# Mutating a nanobody against a peptidyl-prolyl cis-trans isomerase

The binder covers a largely hydrophobic patch on a eukaryotic peptidyl-prolyl cis-trans isomerase. Target strands supply histidines and leucines, helices add a proline and a serine, and loops contribute a methionine, a phenylalanine and two glutamines. All structures and binding changes described here are computed, not measured.

Target sequence: MFGPTATASHVLVKDRARAEALKAEIEADVAGGAPLRAKFARVAEQHSTCPSAKKGGELGAFKPGQMVKEFDAVVFSGEIGAVLGPVDTQFGSHLILVTDREEAKK

Starting nanobody (VHH): QVQLQESGGGLVQAGGSLRLSCAASGRTFSIYIMGWFRQAPGKEREFVTAISRSGGTTNYADSVKGRFTISRDNAKNTAYLQMNSLKPEDTAVYYCAGIESKYTDDFVGKPYWGQGTQVTVSS

Backbone model:
Amino acid sequence: MFGPTATASHVLVKDRARAEALKAEIEADVAGGAPLRAKFARVAEQHSTCPSAKKGGELGAFKPGQMVKEFDAVVFSGEIGAVLGPVDTQFGSHLILVTDREEAKK
Amino acid sequence: QVQLQESGGGLVQAGGSLRLSCAASGRTFSIYIMGWFRQAPGKEREFVTAISRSGGTTNYADSVKGRFTISRDNAKNTAYLQMNSLKPEDTAVYYCAGIESKYTDDFVGKPYWGQGTQVTVSS
Repeated sequence: MFGPTATASHVLVKDRARAEALKAEIEADVAGGAPLRAKFARVAEQHSTCPSAKKGGELGAFKPGQMVKEFDAVVFSGEIGAVLGPVDTQFGSHLILVTDREEAKK
Repeated sequence: QVQLQESGGGLVQAGGSLRLSCAASGRTFSIYIMGWFRQAPGKEREFVTAISRSGGTTNYADSVKGRFTISRDNAKNTAYLQMNSLKPEDTAVYYCAGIESKYTDDFVGKPYWGQGTQVTVSS
């Protein structure tokens, strides 16, 4: 039996205020017609401090418990296709985009 | 658990250089992403640089690109930060971080922090 998995991208920035400003920018552009995934990826490339910045913030697929508790909770309960966060961790503030979530397989 | 100890901080004049070391003990060093963060008085801790588990990928804050170099020696369980062309705005407590990760080099795993080492750059 396979456990649940999620596929997500993120942007990590230095503090919550920066994360909130970037979230507002993404949401405004999306409201104006920008494709969400493409806009999120550009923001990650430009602003994220993580190595995934060069691939649009992509983390790939992962299982519960593989990430720090605060991040993990948002990924496995949050709305797919929405900009989630900011989520504060000891590294700074994250924006999260869940692109897929698969429940336990039969 | 990994335990981390920074060394190499001190007082230096602007334009000078320092090399910080972060020695790890305990668990296998090679499963940790290694990074440096810094905190100036009255400011929040900010990212400086990180290096992937294998050493194959590095990332730098814009403010330090071209001046700072991160490296690691997995055989010696040590990460290094070479700081060149230091400026007064580089003054801070520098913290080594080890981020336990099994499948990503991003800062999303459990962090372990060193105690910090003071770097002071006078003009």

Numbering is sequential along each chain and follows no antibody scheme. At the start, the binder's CDR3 loop makes most of the contacts, reaching target residues that include H10, S52, M67 and F91. Framework residues F37 and W113 also rest on target F91, and F47 on target T49.

Mutant 1. The mutations are T to F at position 57, F to A at position 107 and V to F at position 108. In CDR2, T57 grazes target P51 and K54. In CDR3, F107 lies against target L12, C50 and F91, while V108 meets target M67 and F71 and shares a backbone hydrogen bond with V68. One would expect this mutant to bind far more weakly than the starting design. It has no reliable pose; losing a ring at 107 or crowding at 108 could be responsible, but neither is isolated.

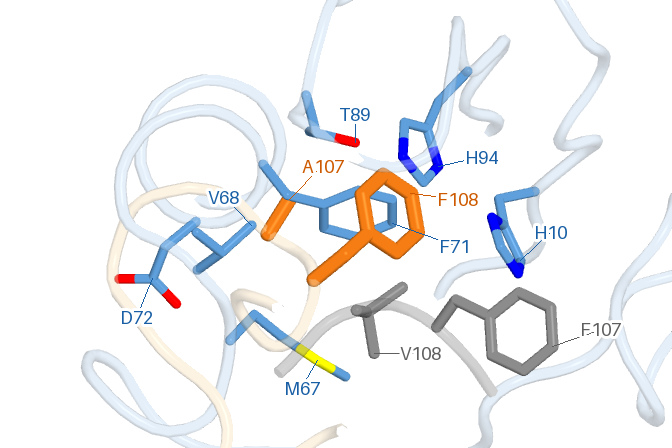
V to F at position 108 and F to A at position 107 on the earlier pose, with old side chains gray, new ones orange and target residues, including M67, V68 and F71, blue. Dashes in these pictures mark polar contacts in a single prediction; a bond that most other predictions lack is treated as absent in the text.

Mutant 2. I to V at position 33 shortens a CDR1 residue with no lasting target contact. The predicted effect on binding is favorable, making this the best design so far. V33 has no steady contact either, so the contacts leave the gain unexplained.

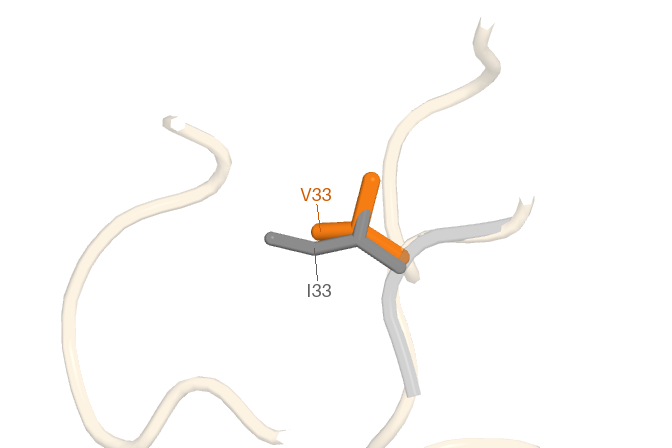
I to V at position 33, with no target residue near enough to draw.

Mutant 3. D to G at position 105 removes a CDR3 side chain that only brushes target P51. Under this mutation, predicted affinity falls sharply. Glycine brushes P51 too, so the cost may come from extra flexibility in the loop.

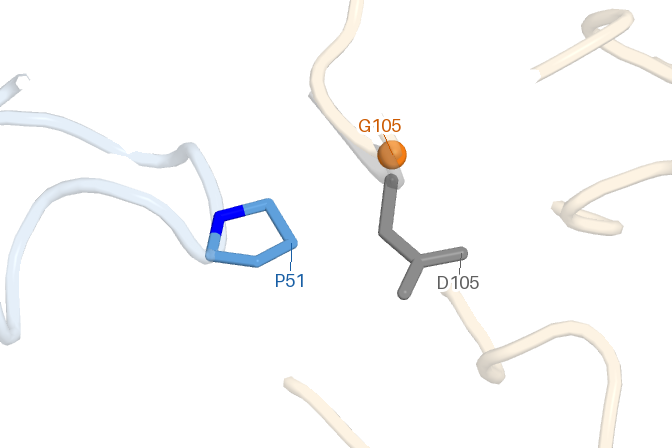
D to G at position 105, beside target P51.

Mutant 4. Next comes K to F at position 110, where the CDR3 lysine lightly touches target V68. The prediction is greatly reduced binding. No dependable pose emerges, so the cause is unclear, though a rigid ring may not fit where a flexible, charged chain does.

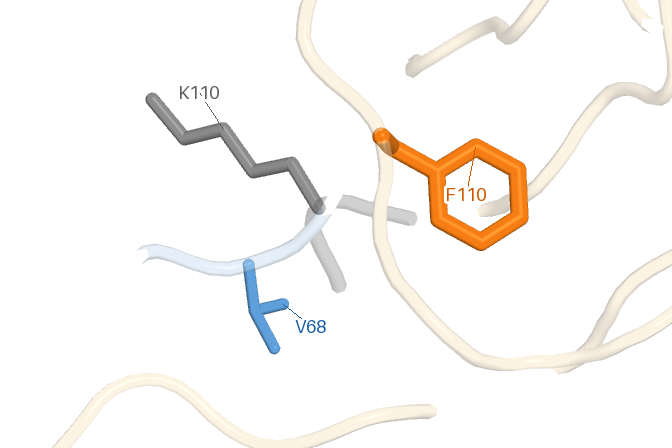
K to F at position 110, beside target V68.

Mutant 5. F to W at position 107 enlarges the ring lying against target L12, T49, C50 and F91. Taken on its own, it appears to disfavor binding in the model. Tryptophan keeps C50 and F91 but loses L12 and T49, suggesting a site shaped better for phenylalanine.

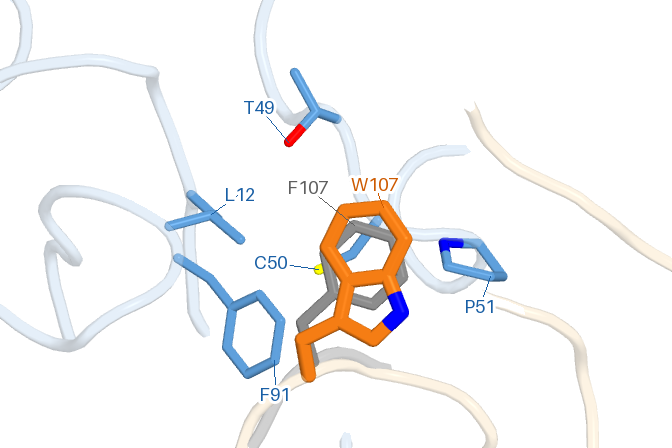
F to W at position 107, among target L12, T49, C50 and F91.

Mutant 6. Y to N at position 32 replaces a CDR1 ring that has no steady hold on the target. It seems from the prediction that this mutant binds more strongly than the best design so far, and it is carried forward with V33. N32 makes no steady contact, but binder V33, S52 and T57 now settle on target P51, while binder N59 loses its hydrogen bond to the target T49 backbone. The benefit is probably indirect, with CDR1 and CDR2 resettling around the proline.

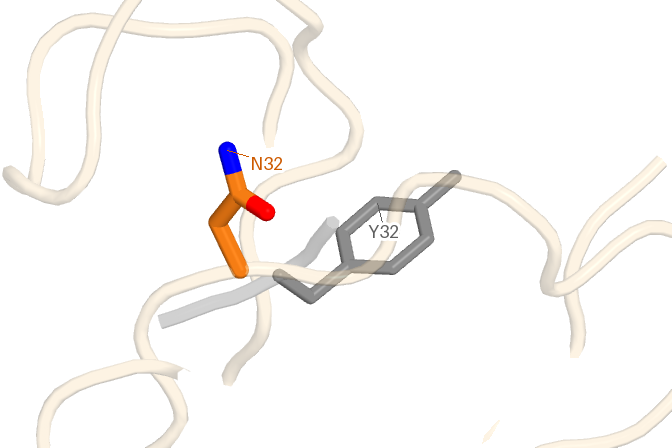
Y to N at position 32, with the old binder laid onto the new pose and no target residue near enough to draw.

Mutant 7. This combines V to W at position 33, A to Y at position 97 and V to S at position 108. V33 rests on target P51, A97 in CDR3 skims target F91, and V108 sits against target M67 and F71. One would expect far weaker binding than with the best design so far. The mutant cannot be placed reliably. The large rings may clash, or serine may suit the hydrophobic patch poorly.

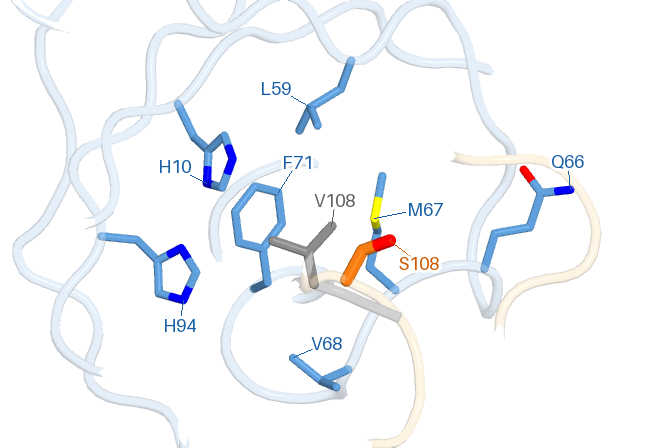
V to S at position 108, among target M67, V68 and F71.

Mutant 8. T to N at position 104 alters a CDR3 residue resting on target M67. The computed effect on binding is strongly detrimental. Asparagine meets target L59 instead, and binder P111 leaves target Q90, although binder Y103 gains a hydrogen bond to target Q66 and V108 reaches target H10. These mixed changes explain little; threonine's branched side chain may help shape the loop.

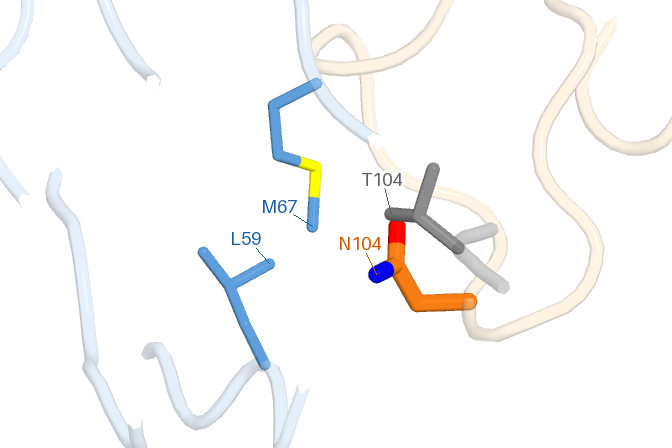
T to N at position 104, with target L59 and M67.

Mutant 9. Y to N at position 103 removes a CDR3 ring lying against target Q66. Under this mutation, predicted affinity moves downward. Asparagine only grazes target L59 and A61. In this setting, new contacts from binder D105 to target P51 and binder D106 to target H10 apparently fail to compensate.

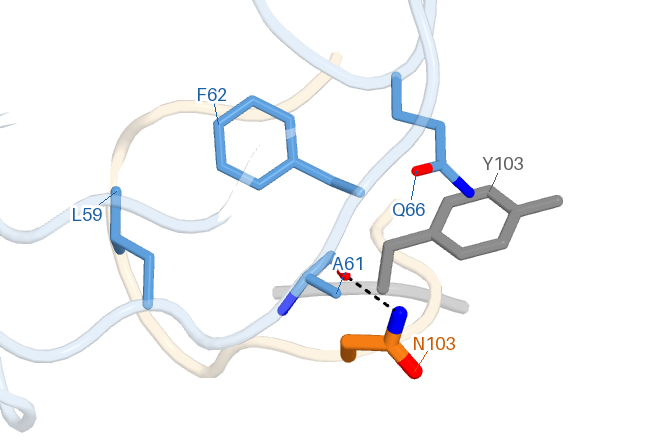
Y to N at position 103, near target L59, A61 and Q66.

Mutant 10. Here the mutations are A to R at position 50, Y to N at position 103 and D to Y at position 106. A50 in CDR2 skims target T49, and Y103 rests on target Q66. D106 hydrogen-bonds to target H10 and to both the side chain and backbone of target S52, while touching C50 and L59. The prediction is a large loss of binding. No trustworthy pose results. Disrupting the aspartate's hydrogen bonds is a plausible cause, though the other mutations may contribute.

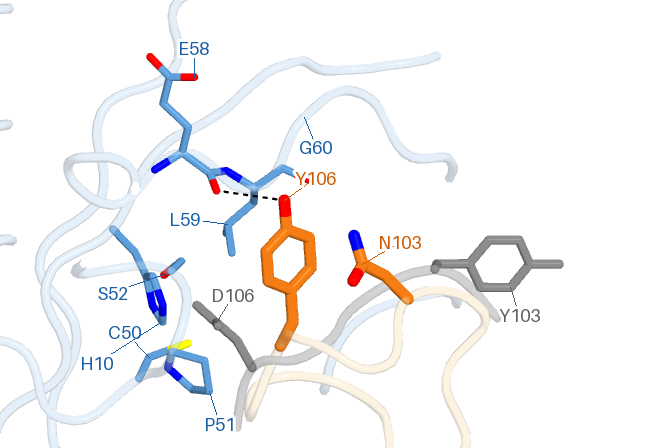
D to Y at position 106 and Y to N at position 103, with target H10, S52 and L59.

Mutant 11. N to Y at position 59 changes a CDR2 residue that touches target T49 and hydrogen-bonds to the target C50 backbone. By itself, it appears to strongly disfavor binding in the model. Tyrosine trades both contacts for target P51, which binder V33, S52 and T57 no longer reach. Despite some gains elsewhere, the ring probably pushes those neighbors aside.

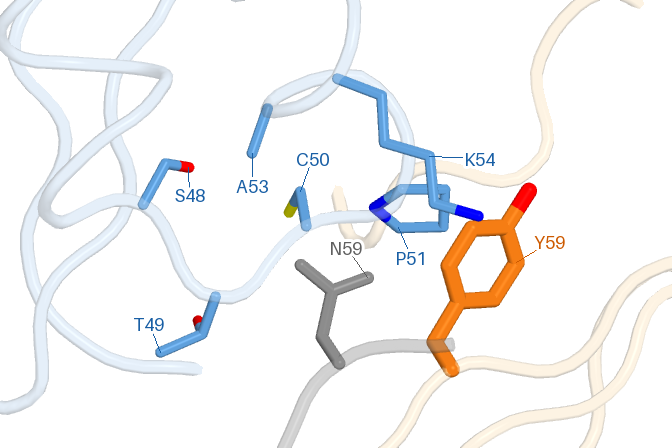
N to Y at position 59, near target T49, C50 and P51.

Mutant 12. Y to N at position 103 comes with D to Y at position 105 and D to L at position 106. The old residues respectively rest on target Q66, brush target P51 and hydrogen-bond to target H10 and S52. The modelled mutant seems to bind far less strongly than the best design so far. The pose shifts: Y105 lands on target L59 and M67, L106 on target P51, and binder V33, F47 and S52 lose contacts. Leucine's side chain cannot form the aspartate's hydrogen bonds, which may contribute.

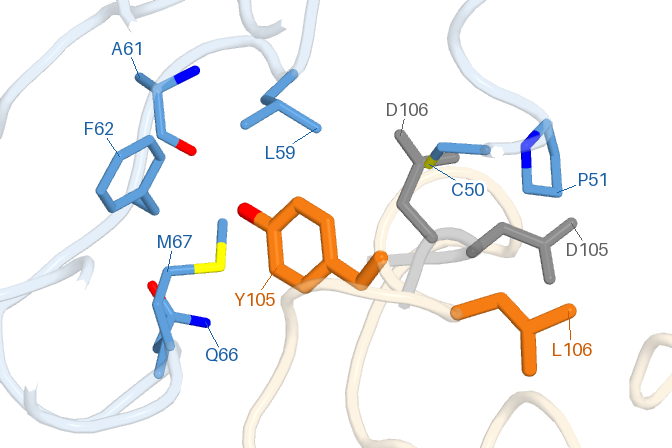
D to L at position 106 and D to Y at position 105, with target P51, L59 and M67.

Mutant 13. The mutations are S to Y at position 52, T to A at position 104 and F to I at position 107. Binder S52 touches target P51, T104 touches target M67, and F107 meets target L12, C50 and F91. One would expect much weaker binding than with the best design so far. Without a reliable pose, crowding at 52 and lost packing in CDR3 remain guesses.

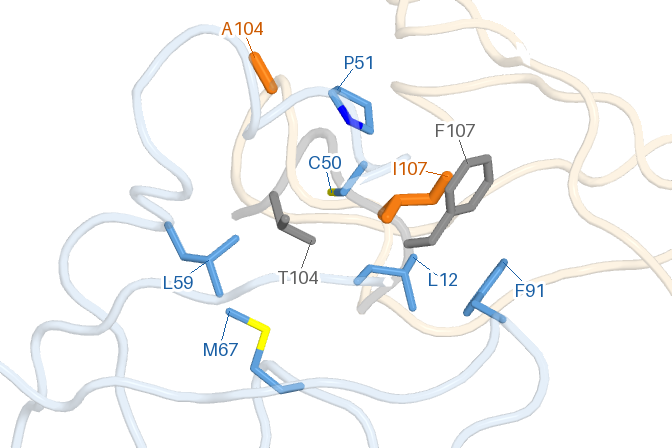
F to I at position 107 and T to A at position 104, with target L12, M67 and F91.

Mutant 14. P to N at position 111 replaces a CDR3 proline lying against target Q90 and F91. The predicted effect on binding is severely detrimental. Asparagine keeps only F91, and among other rearrangements binder V33 and S52 leave target P51. Proline's rigidity may hold the loop in a shape that orients the whole binder.

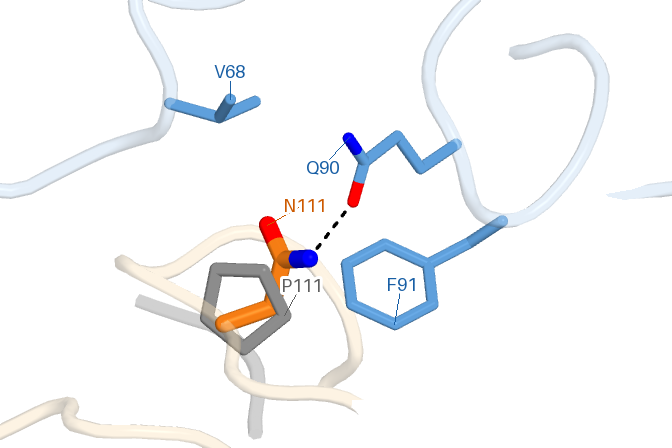
P to N at position 111, near target V68, Q90 and F91.

Mutant 15. This joins N to T at position 59, I to V at position 99 and Y to N at position 103. N59 contacts target T49 and the C50 backbone, I99 in CDR3 rests on target F91, and Y103 on target Q66. Under these mutations, predicted affinity moves upward, and all three are carried forward. T59 touches target T49 and hydrogen-bonds to its backbone, V99 keeps F91, and N103 hydrogen-bonds to the target A61 backbone. Binder T104 moves from target M67 to L59, and packing against target Q90 is lost. The new hydrogen bonds may help, but no single mutation earns the credit. N103 alone is unfavorable in mutant 9, so context appears to matter.

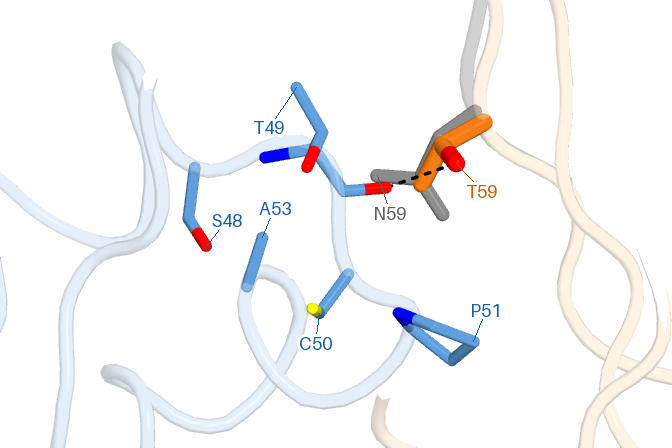
N to T at position 59, near target T49, C50 and P51.

Mutant 16. Consider N to I at position 103, F to Y at position 107 and G to S at position 109. N103 bonds to the target A61 backbone, F107 meets target L12, C50 and F91, and G109 skims target Q66, M67, V68 and F91. The prediction is sharply reduced binding. No credible pose is found, so a lost hydrogen bond, a buried hydroxyl and crowding at the glycine all remain possible causes.

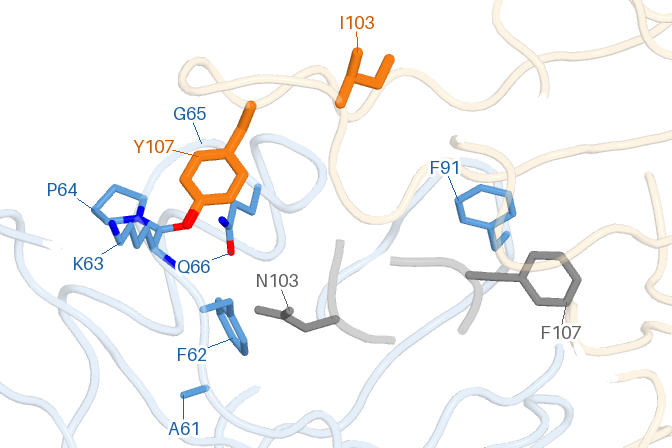
F to Y at position 107 and N to I at position 103 on the earlier pose, with target A61, Q66 and F91.

The best design overall is mutant 15, predicted to bind far better than the start, with a confidently modelled interface. It carries Y to N at position 32, I to V at position 33, N to T at position 59, I to V at position 99 and Y to N at position 103.

Final sequence: QVQLQESGGGLVQAGGSLRLSCAASGRTFSINVMGWFRQAPGKEREFVTAISRSGGTTTYADSVKGRFTISRDNAKNTAYLQMNSLKPEDTAVYYCAGVESKNTDDFVGKPYWGQGTQVTVSS

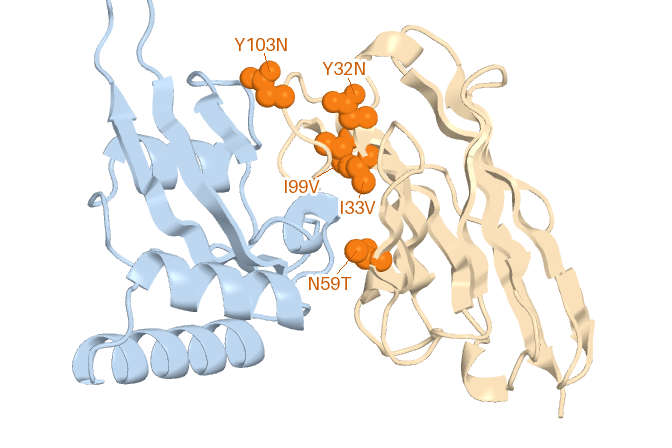
The final complex, with the target pale blue, the binder pale orange and side chains that differ from the start as orange spheres.

For this target, the predictions favor a CDR3 core with aspartate at 106 to hydrogen-bond with target H10 and S52, phenylalanine at 107 against target L12, C50 and F91, and a compact hydrophobic residue at 108 against target M67 and F71. The case for 106 and 108 rests on contacts and combined mutations. Around that core, the predictions favor keeping binder T104, D105, K110 and P111, with F37, V99 and W113 also covering target F91.

They also favor small side chains in CDR1 and CDR2: asparagine at 32, V33, S52 and T57 around target P51, and a small polar residue at 59 that can bond to the target backbone. They argue against bulky rings at binder positions 59 and 110, a larger ring at 107, and loosening CDR3, even where a residue hardly meets the target.